# Changes to a nanobody against a stress-response A/B barrel protein

The target was the stress-response A/B barrel domain-containing protein from Mycobacteriales, possibly a single domain of it: MPVIHVVTFTFAPDVADEVMADLGAALDDFAPRTGAIRYYHGPDIGVRDGNAHYAVTAVFEGRNAFLDYISDPEHLRLIRDKVAPHLQSRSAVQFDVAPDGFNSPRDAAVFGSAR

The starting binder was this nanobody, numbered sequentially along its chain: EVQLVESGGGLVQPGGSLRLSCAASGRAELLLSMAWFRQAPGQEREFVAGIWVANGRTLYADSVRGRFTNSRDNSKNTLYLQMNSLRAEDTAVYYCAASHELGQNENEYRNNAAYWGQGTLVTVSS

Every structure and outcome here came from a computer prediction, and none was tested in the laboratory.

Candidate 1. We begin in the binder's CDR3 with Gly103→Leu, which was predicted to strengthen binding. Neither the glycine nor the leucine kept up any contact with the target, so the contacts at this position do not explain the gain. The difference appeared next door, where the binder's Leu102 now reached the target's Ala84. Glycine leaves a backbone very flexible, and replacing it may have steadied the loop in a useful shape. This candidate became the best design so far.

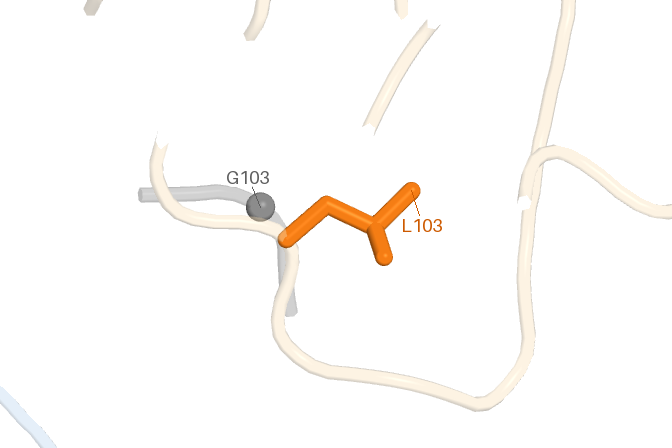
Gly103→Leu, with no target residue near enough to draw; in the close-ups the old side chain is gray, the new one orange and target residues blue. In every panel, a dashed line is a polar contact in that particular model; a bond that most other predictions lack is treated as absent in the text.

Candidate 2. With Leu102→Phe, one position back in CDR3, computed binding went up. The leucine had rested against the target's Ala84 and Leu87, with its backbone hydrogen-bonded to Arg90. The phenylalanine lay against those same residues and extended to Ile79 and Val83 on the target's helix. The ring probably covered this hydrophobic patch more fully than leucine could. Elsewhere, the binder's Leu30 gained contact with Arg80, while its Leu32 let go of Ile79 and its Arg57 lost a hydrogen bond to the backbone of Gln88. Phe102 was carried forward.

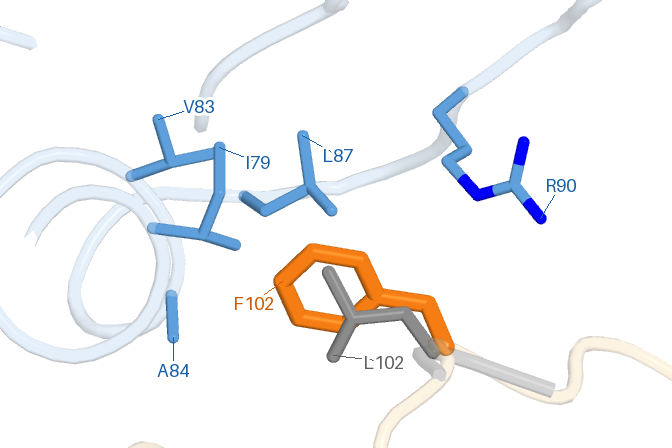
Leu102→Phe beside the target's Ile79, Val83, Ala84, Leu87 and Arg90.

Candidate 3. In CDR1, Glu29→Asp was predicted to be neutral. The glutamate had used its backbone to hydrogen-bond to the target's Arg80. The shorter aspartate kept that bond and added a salt bridge to the same arginine. Why would a new ion pair bring no gain? Charged groups must shed water to pair up, and that cost may have cancelled the attraction. The best design so far kept Glu29.

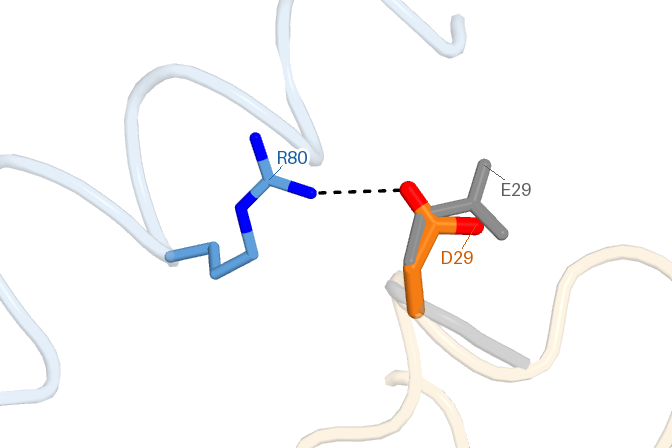
Glu29→Asp beside the target's Arg80.

Candidate 4. Gln104→Asn, in CDR3, was predicted to diminish binding sharply. The glutamine had done two jobs on a target strand, hydrogen-bonding to the backbone of Arg90 and lying against that residue. Asparagine offered the same amide on a side chain one carbon shorter, and it made the hydrogen bond but lost the packing. That suggests the close fit against Arg90 mattered, and that the hydrogen bond alone was not enough. The change was dropped.

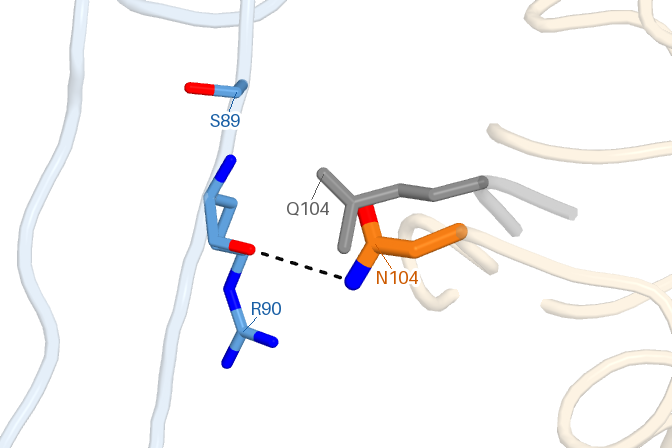
Gln104→Asn near the target's Ser89 and Arg90.

Candidate 5. Predicted binding was essentially unchanged by His100→Met, at the start of CDR3. The histidine had leaned on Leu76 of the target's helix, and the methionine did likewise, although the binder's Leu30 slipped away from Arg80. A leucine offers only nonpolar surface, which either a ring face or a flexible chain can cover, so the two may simply have done the same job. His100 stayed.

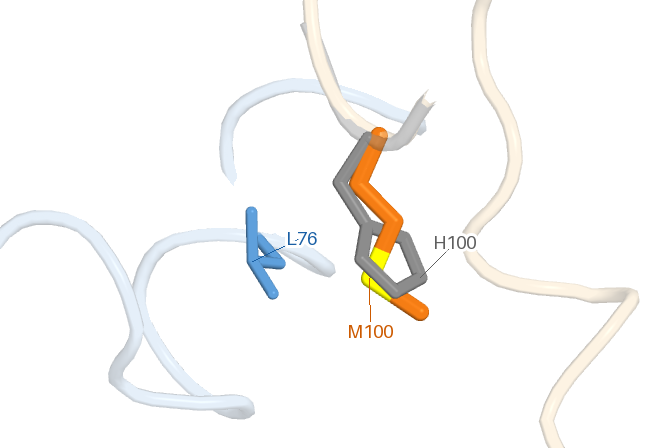
His100→Met beside the target's Leu76.

Candidate 6. Moving to CDR2, we have Trp52→Phe, for which computed binding went down. The tryptophan had spanned the target's Leu87 and Gln88, where a loop runs into the strand. The smaller ring left both and met Ala84 instead. The binder's Asn55 also lost its hydrogen bonds to the backbone of Ala84 and Leu87, and its Phe102 traded Ile79 for Ser89. The large indole therefore seems to have helped position its neighbors as well as making contacts of its own. Trp52 was retained.

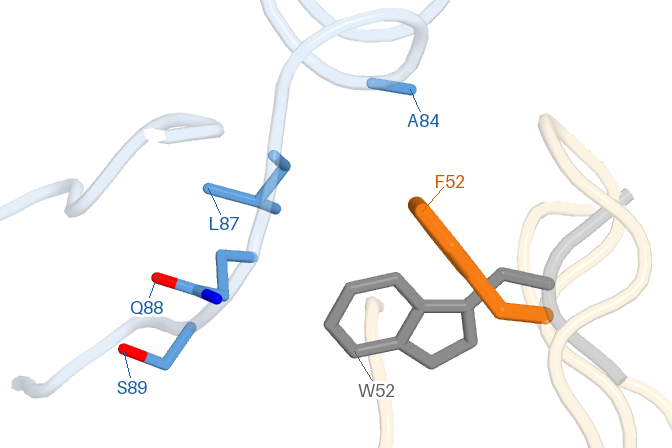
Trp52→Phe among the target's Ala84, Leu87, Gln88 and Ser89.

Candidate 7. The CDR3 pair His100→Tyr + Gln104→Glu was predicted to be deleterious. Tyrosine touched the target's Leu76, just as histidine had. Glutamate preserved the hydrogen bond to the backbone of Arg90 but no longer nestled against that residue, and despite its negative charge it formed no salt bridge there. The lost packing echoed candidate 4 and makes position 104 a plausible cause, although the tyrosine could have contributed. Neither change was kept.

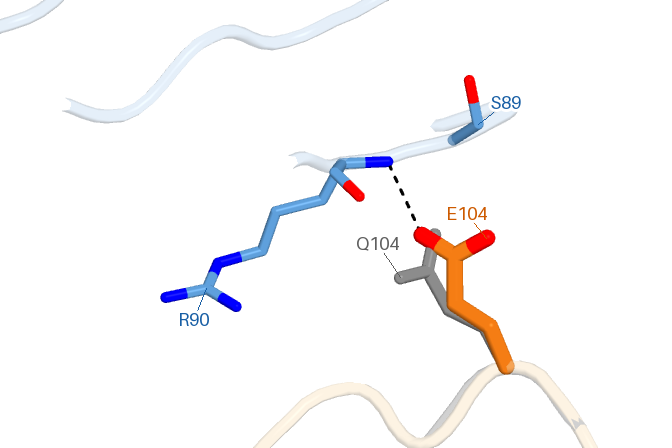
Gln104→Glu near the target's Ser89 and Arg90.

Candidate 8. Ala54→Ile + Glu101→Asp, in CDR2 and CDR3 respectively, was predicted to boost binding. The alanine had sat against the target's Ala84 and Pro85 at the end of the helix. The bulkier isoleucine held those contacts and also reached Arg80, which the binder's Leu30 ceased to touch. At position 101, glutamate had only grazed the target's Arg90, whereas aspartate formed a salt bridge with it. Fuller nonpolar coverage and a better placed charge could each have helped, but they were never tested apart. Both went into the best design so far.

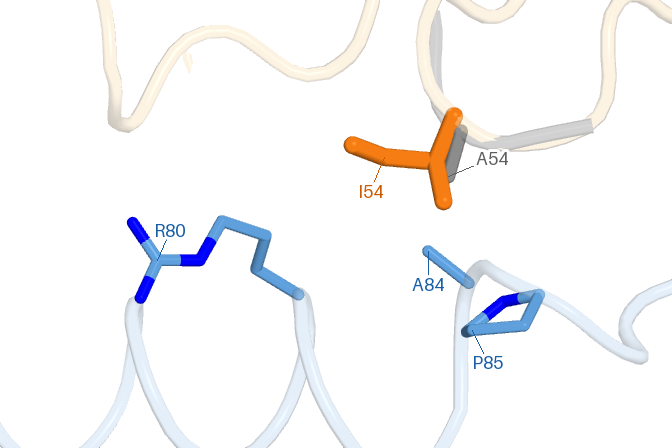
Ala54→Ile beside the target's Arg80, Ala84 and Pro85.

Candidate 9. For Trp52→Asn + Arg57→Leu, both in CDR2, predicted binding was greatly reduced. The small, polar asparagine gave up the tryptophan's hold on the target's Leu87 and Gln88 and merely brushed Ala84. Position 57 stayed at the fringe, with arginine skimming Gln88 and leucine skimming Leu87 and Gln88. The binder's Phe102 lost Val83, while its Gln104 picked up Ser89. Given candidate 6, removing the indole was the likelier cause, though this pair could not establish that. The candidate was set aside.

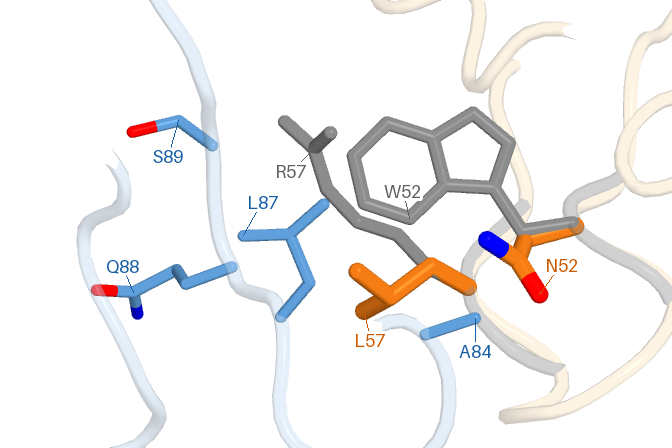
Trp52→Asn + Arg57→Leu with the target's Ala84, Leu87, Gln88 and Ser89.

Candidate 10. Glu29→Asp + Glu106→Arg left computed binding about where it was. In CDR1, the aspartate again kept the backbone hydrogen bond and added a salt bridge to the target's Arg80, and the binder's Leu30 returned to that arginine. Position 106, in CDR3, had no lasting contact with the target as either glutamate or arginine, which may be why reversing its charge seemed to matter little. The best design so far remained candidate 8.

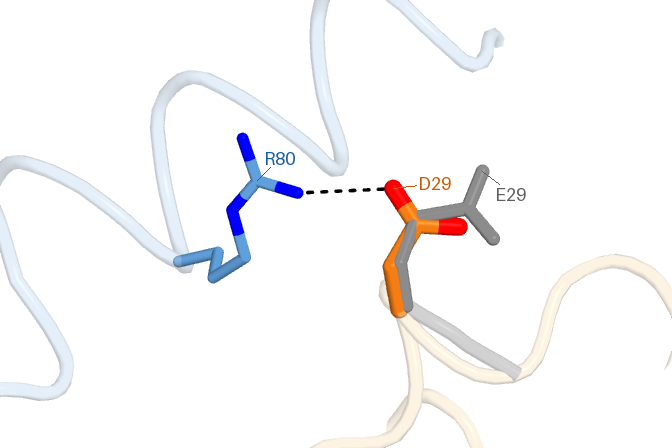
Glu29→Asp with the target's Arg80.

Candidate 11. Glu29→Gln + Gln104→His, in CDR1 and CDR3, was predicted to weaken binding severely. Beforehand, the backbone of Glu29 had bonded to the target's Arg80, and Gln104 had both bonded to and lain against Arg90. Afterward, the binder could not be placed reliably on the target, so there were no new contacts to compare. The earlier results at position 104 cast suspicion on the histidine, but removing the charge at position 29 may also have hurt. Both changes were discarded.

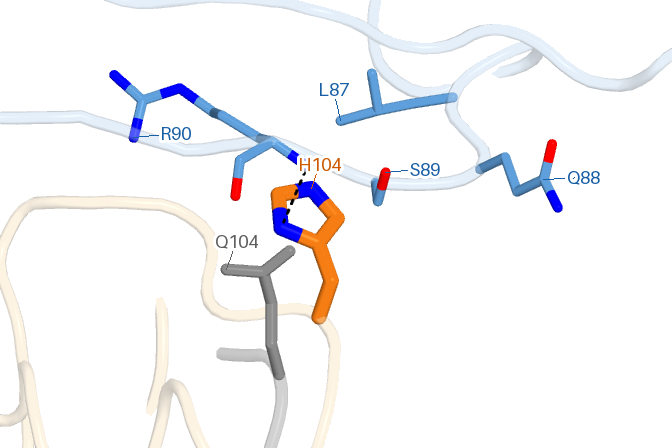
Gln104→His with the target's Leu87, Gln88, Ser89 and Arg90.

Candidate 12. Glu29→Asp + Arg57→Leu + Asn107→Arg, one change in each CDR, was predicted to be beneficial. The aspartate once more added a salt bridge to the backbone hydrogen bond with the target's Arg80. Where the arginine at position 57 had hardly reached the target's Gln88, leucine now settled against it, this time with the binder's Trp52 present. Position 107 made no persistent contact before or after, and the binder's Leu30 exchanged Pro73 for Arg80. Since Asp29 had been neutral by itself, the gain may have come from Leu57, from an indirect effect of Arg107, or from the combination. All three were carried forward.

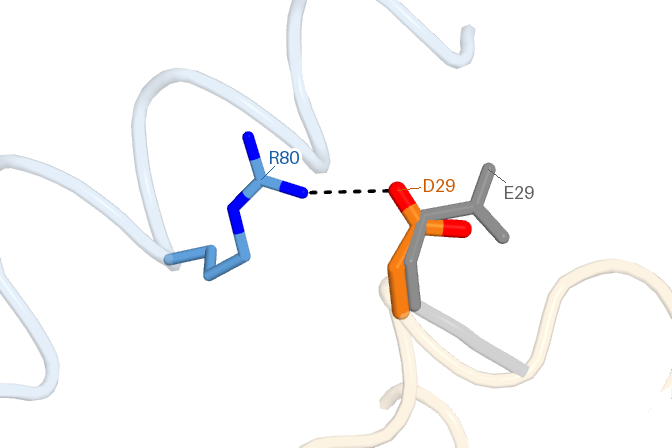
Glu29→Asp next to the target's Arg80.

Candidate 13. Back in CDR3, Phe102→Trp was predicted to diminish binding. The phenylalanine had been touching the target's Ile79, Val83, Ala84 and Leu87, with a backbone hydrogen bond to Arg90. Tryptophan kept all of that and also pressed against Phe9 and Arg90, while the binder's Leu32 shifted from Arg80 to Ile79. The longer list of contacts does not explain the loss. Perhaps the indole was too large, or its polar NH unwelcome, in a patch that phenylalanine already filled. Phe102 stayed.

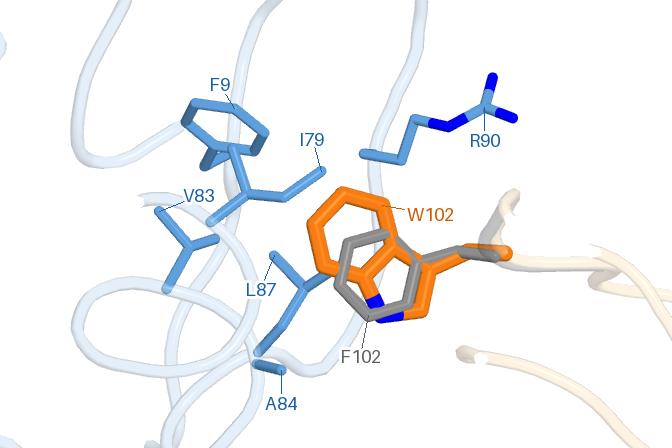
Phe102→Trp among the target's Phe9, Ile79, Val83, Ala84, Leu87 and Arg90.

Candidate 14. With Leu32→Arg in CDR1, computed binding went down steeply. The leucine had rested against the target's Arg80, whose side chain has a nonpolar stretch that suits such a partner. The arginine variant yielded no trustworthy arrangement of the complex. We can only infer that a long, positively charged side chain fitted poorly beside a helix already carrying Arg77 and Arg80. Leu32 was kept.

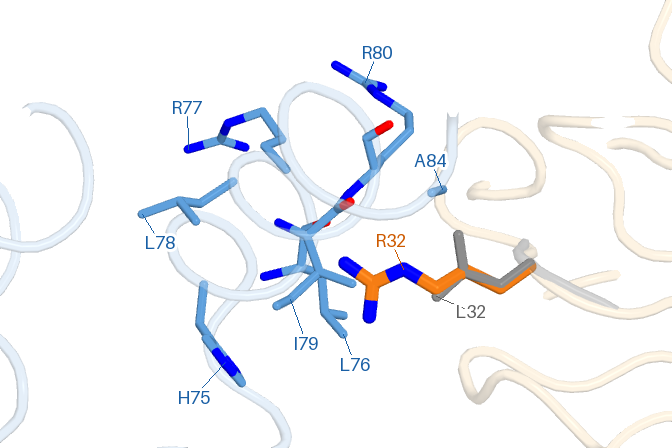
Leu32→Arg, with the variant laid onto the earlier design's pose, beside the target's helix from His75 to Arg80 and its Ala84.

Candidate 15. Arg27→Glu, also in CDR1, made no appreciable difference to predicted binding. The arginine had made only glancing contact with the target's Pro73, and the glutamate made no sustained contact at all. A residue so far out on the rim probably had little to gain or lose from a reversal of charge. The change was not adopted.

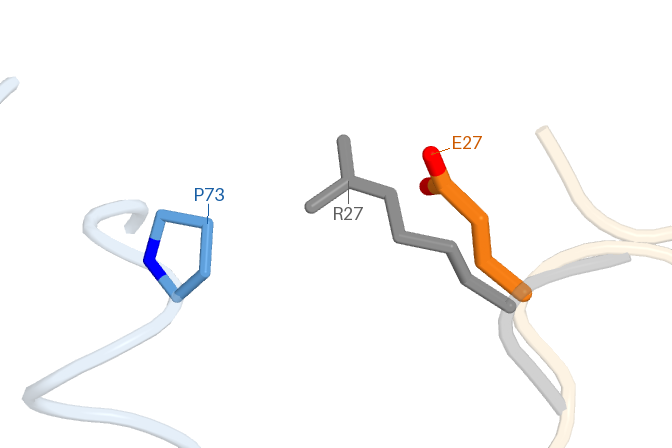
Arg27→Glu near the target's Pro73.

The best design overall was candidate 12, which carried Glu29→Asp + Ala54→Ile + Arg57→Leu + Glu101→Asp + Leu102→Phe + Gly103→Leu + Asn107→Arg. Its predicted binding was greatly improved over the start, and its interface was modelled with confidence.

Its sequence was: EVQLVESGGGLVQPGGSLRLSCAASGRADLLLSMAWFRQAPGQEREFVAGIWVINGLTLYADSVRGRFTNSRDNSKNTLYLQMNSLRAEDTAVYYCAASHDFLQNEREYRNNAAYWGQGTLVTVSS

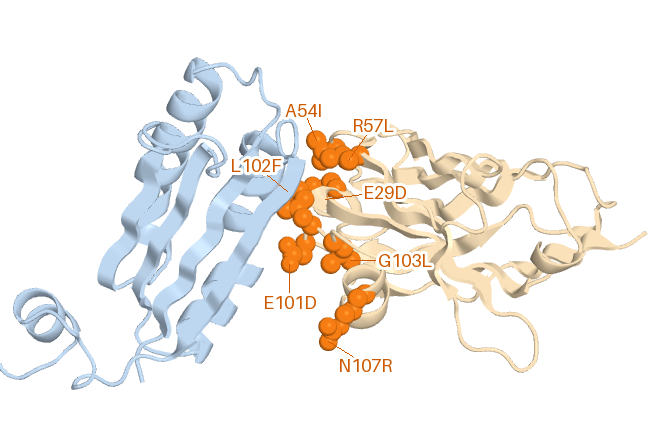
The whole final complex, with the target pale blue, the binder pale orange and the side chains that differ from the start as orange spheres.

So what does this target want from a binder? The predictions favor hydrophobic side chains of the right size along its helix and the following loop. Binder position 102 did best with phenylalanine, ahead of both leucine and tryptophan, against the target's Ile79, Val83, Ala84 and Leu87. Position 52 called for tryptophan over Leu87 and Gln88, alongside Asn55 bonding to the target's backbone. The binder's Leu30 and Leu32 covered the helix around Arg80, while position 100 accepted histidine or methionine against Leu76. On the target's strand, the predictions favor glutamine at binder position 104, the only residue tried there that was seen both to bond to Arg90 and to lie against it.

Leucine at binder position 103 was predicted to help without a steady contact of its own. Ile54, Leu57, Arg107 and the salt-bridging Asp29 and Asp101 belonged to favorable combinations, but none was shown to help alone. The predictions argue against shrinking Trp52, enlarging Phe102, replacing Gln104 or putting arginine at position 32, and they give little reason to expect gains from reversing charges at positions that scarcely meet the target.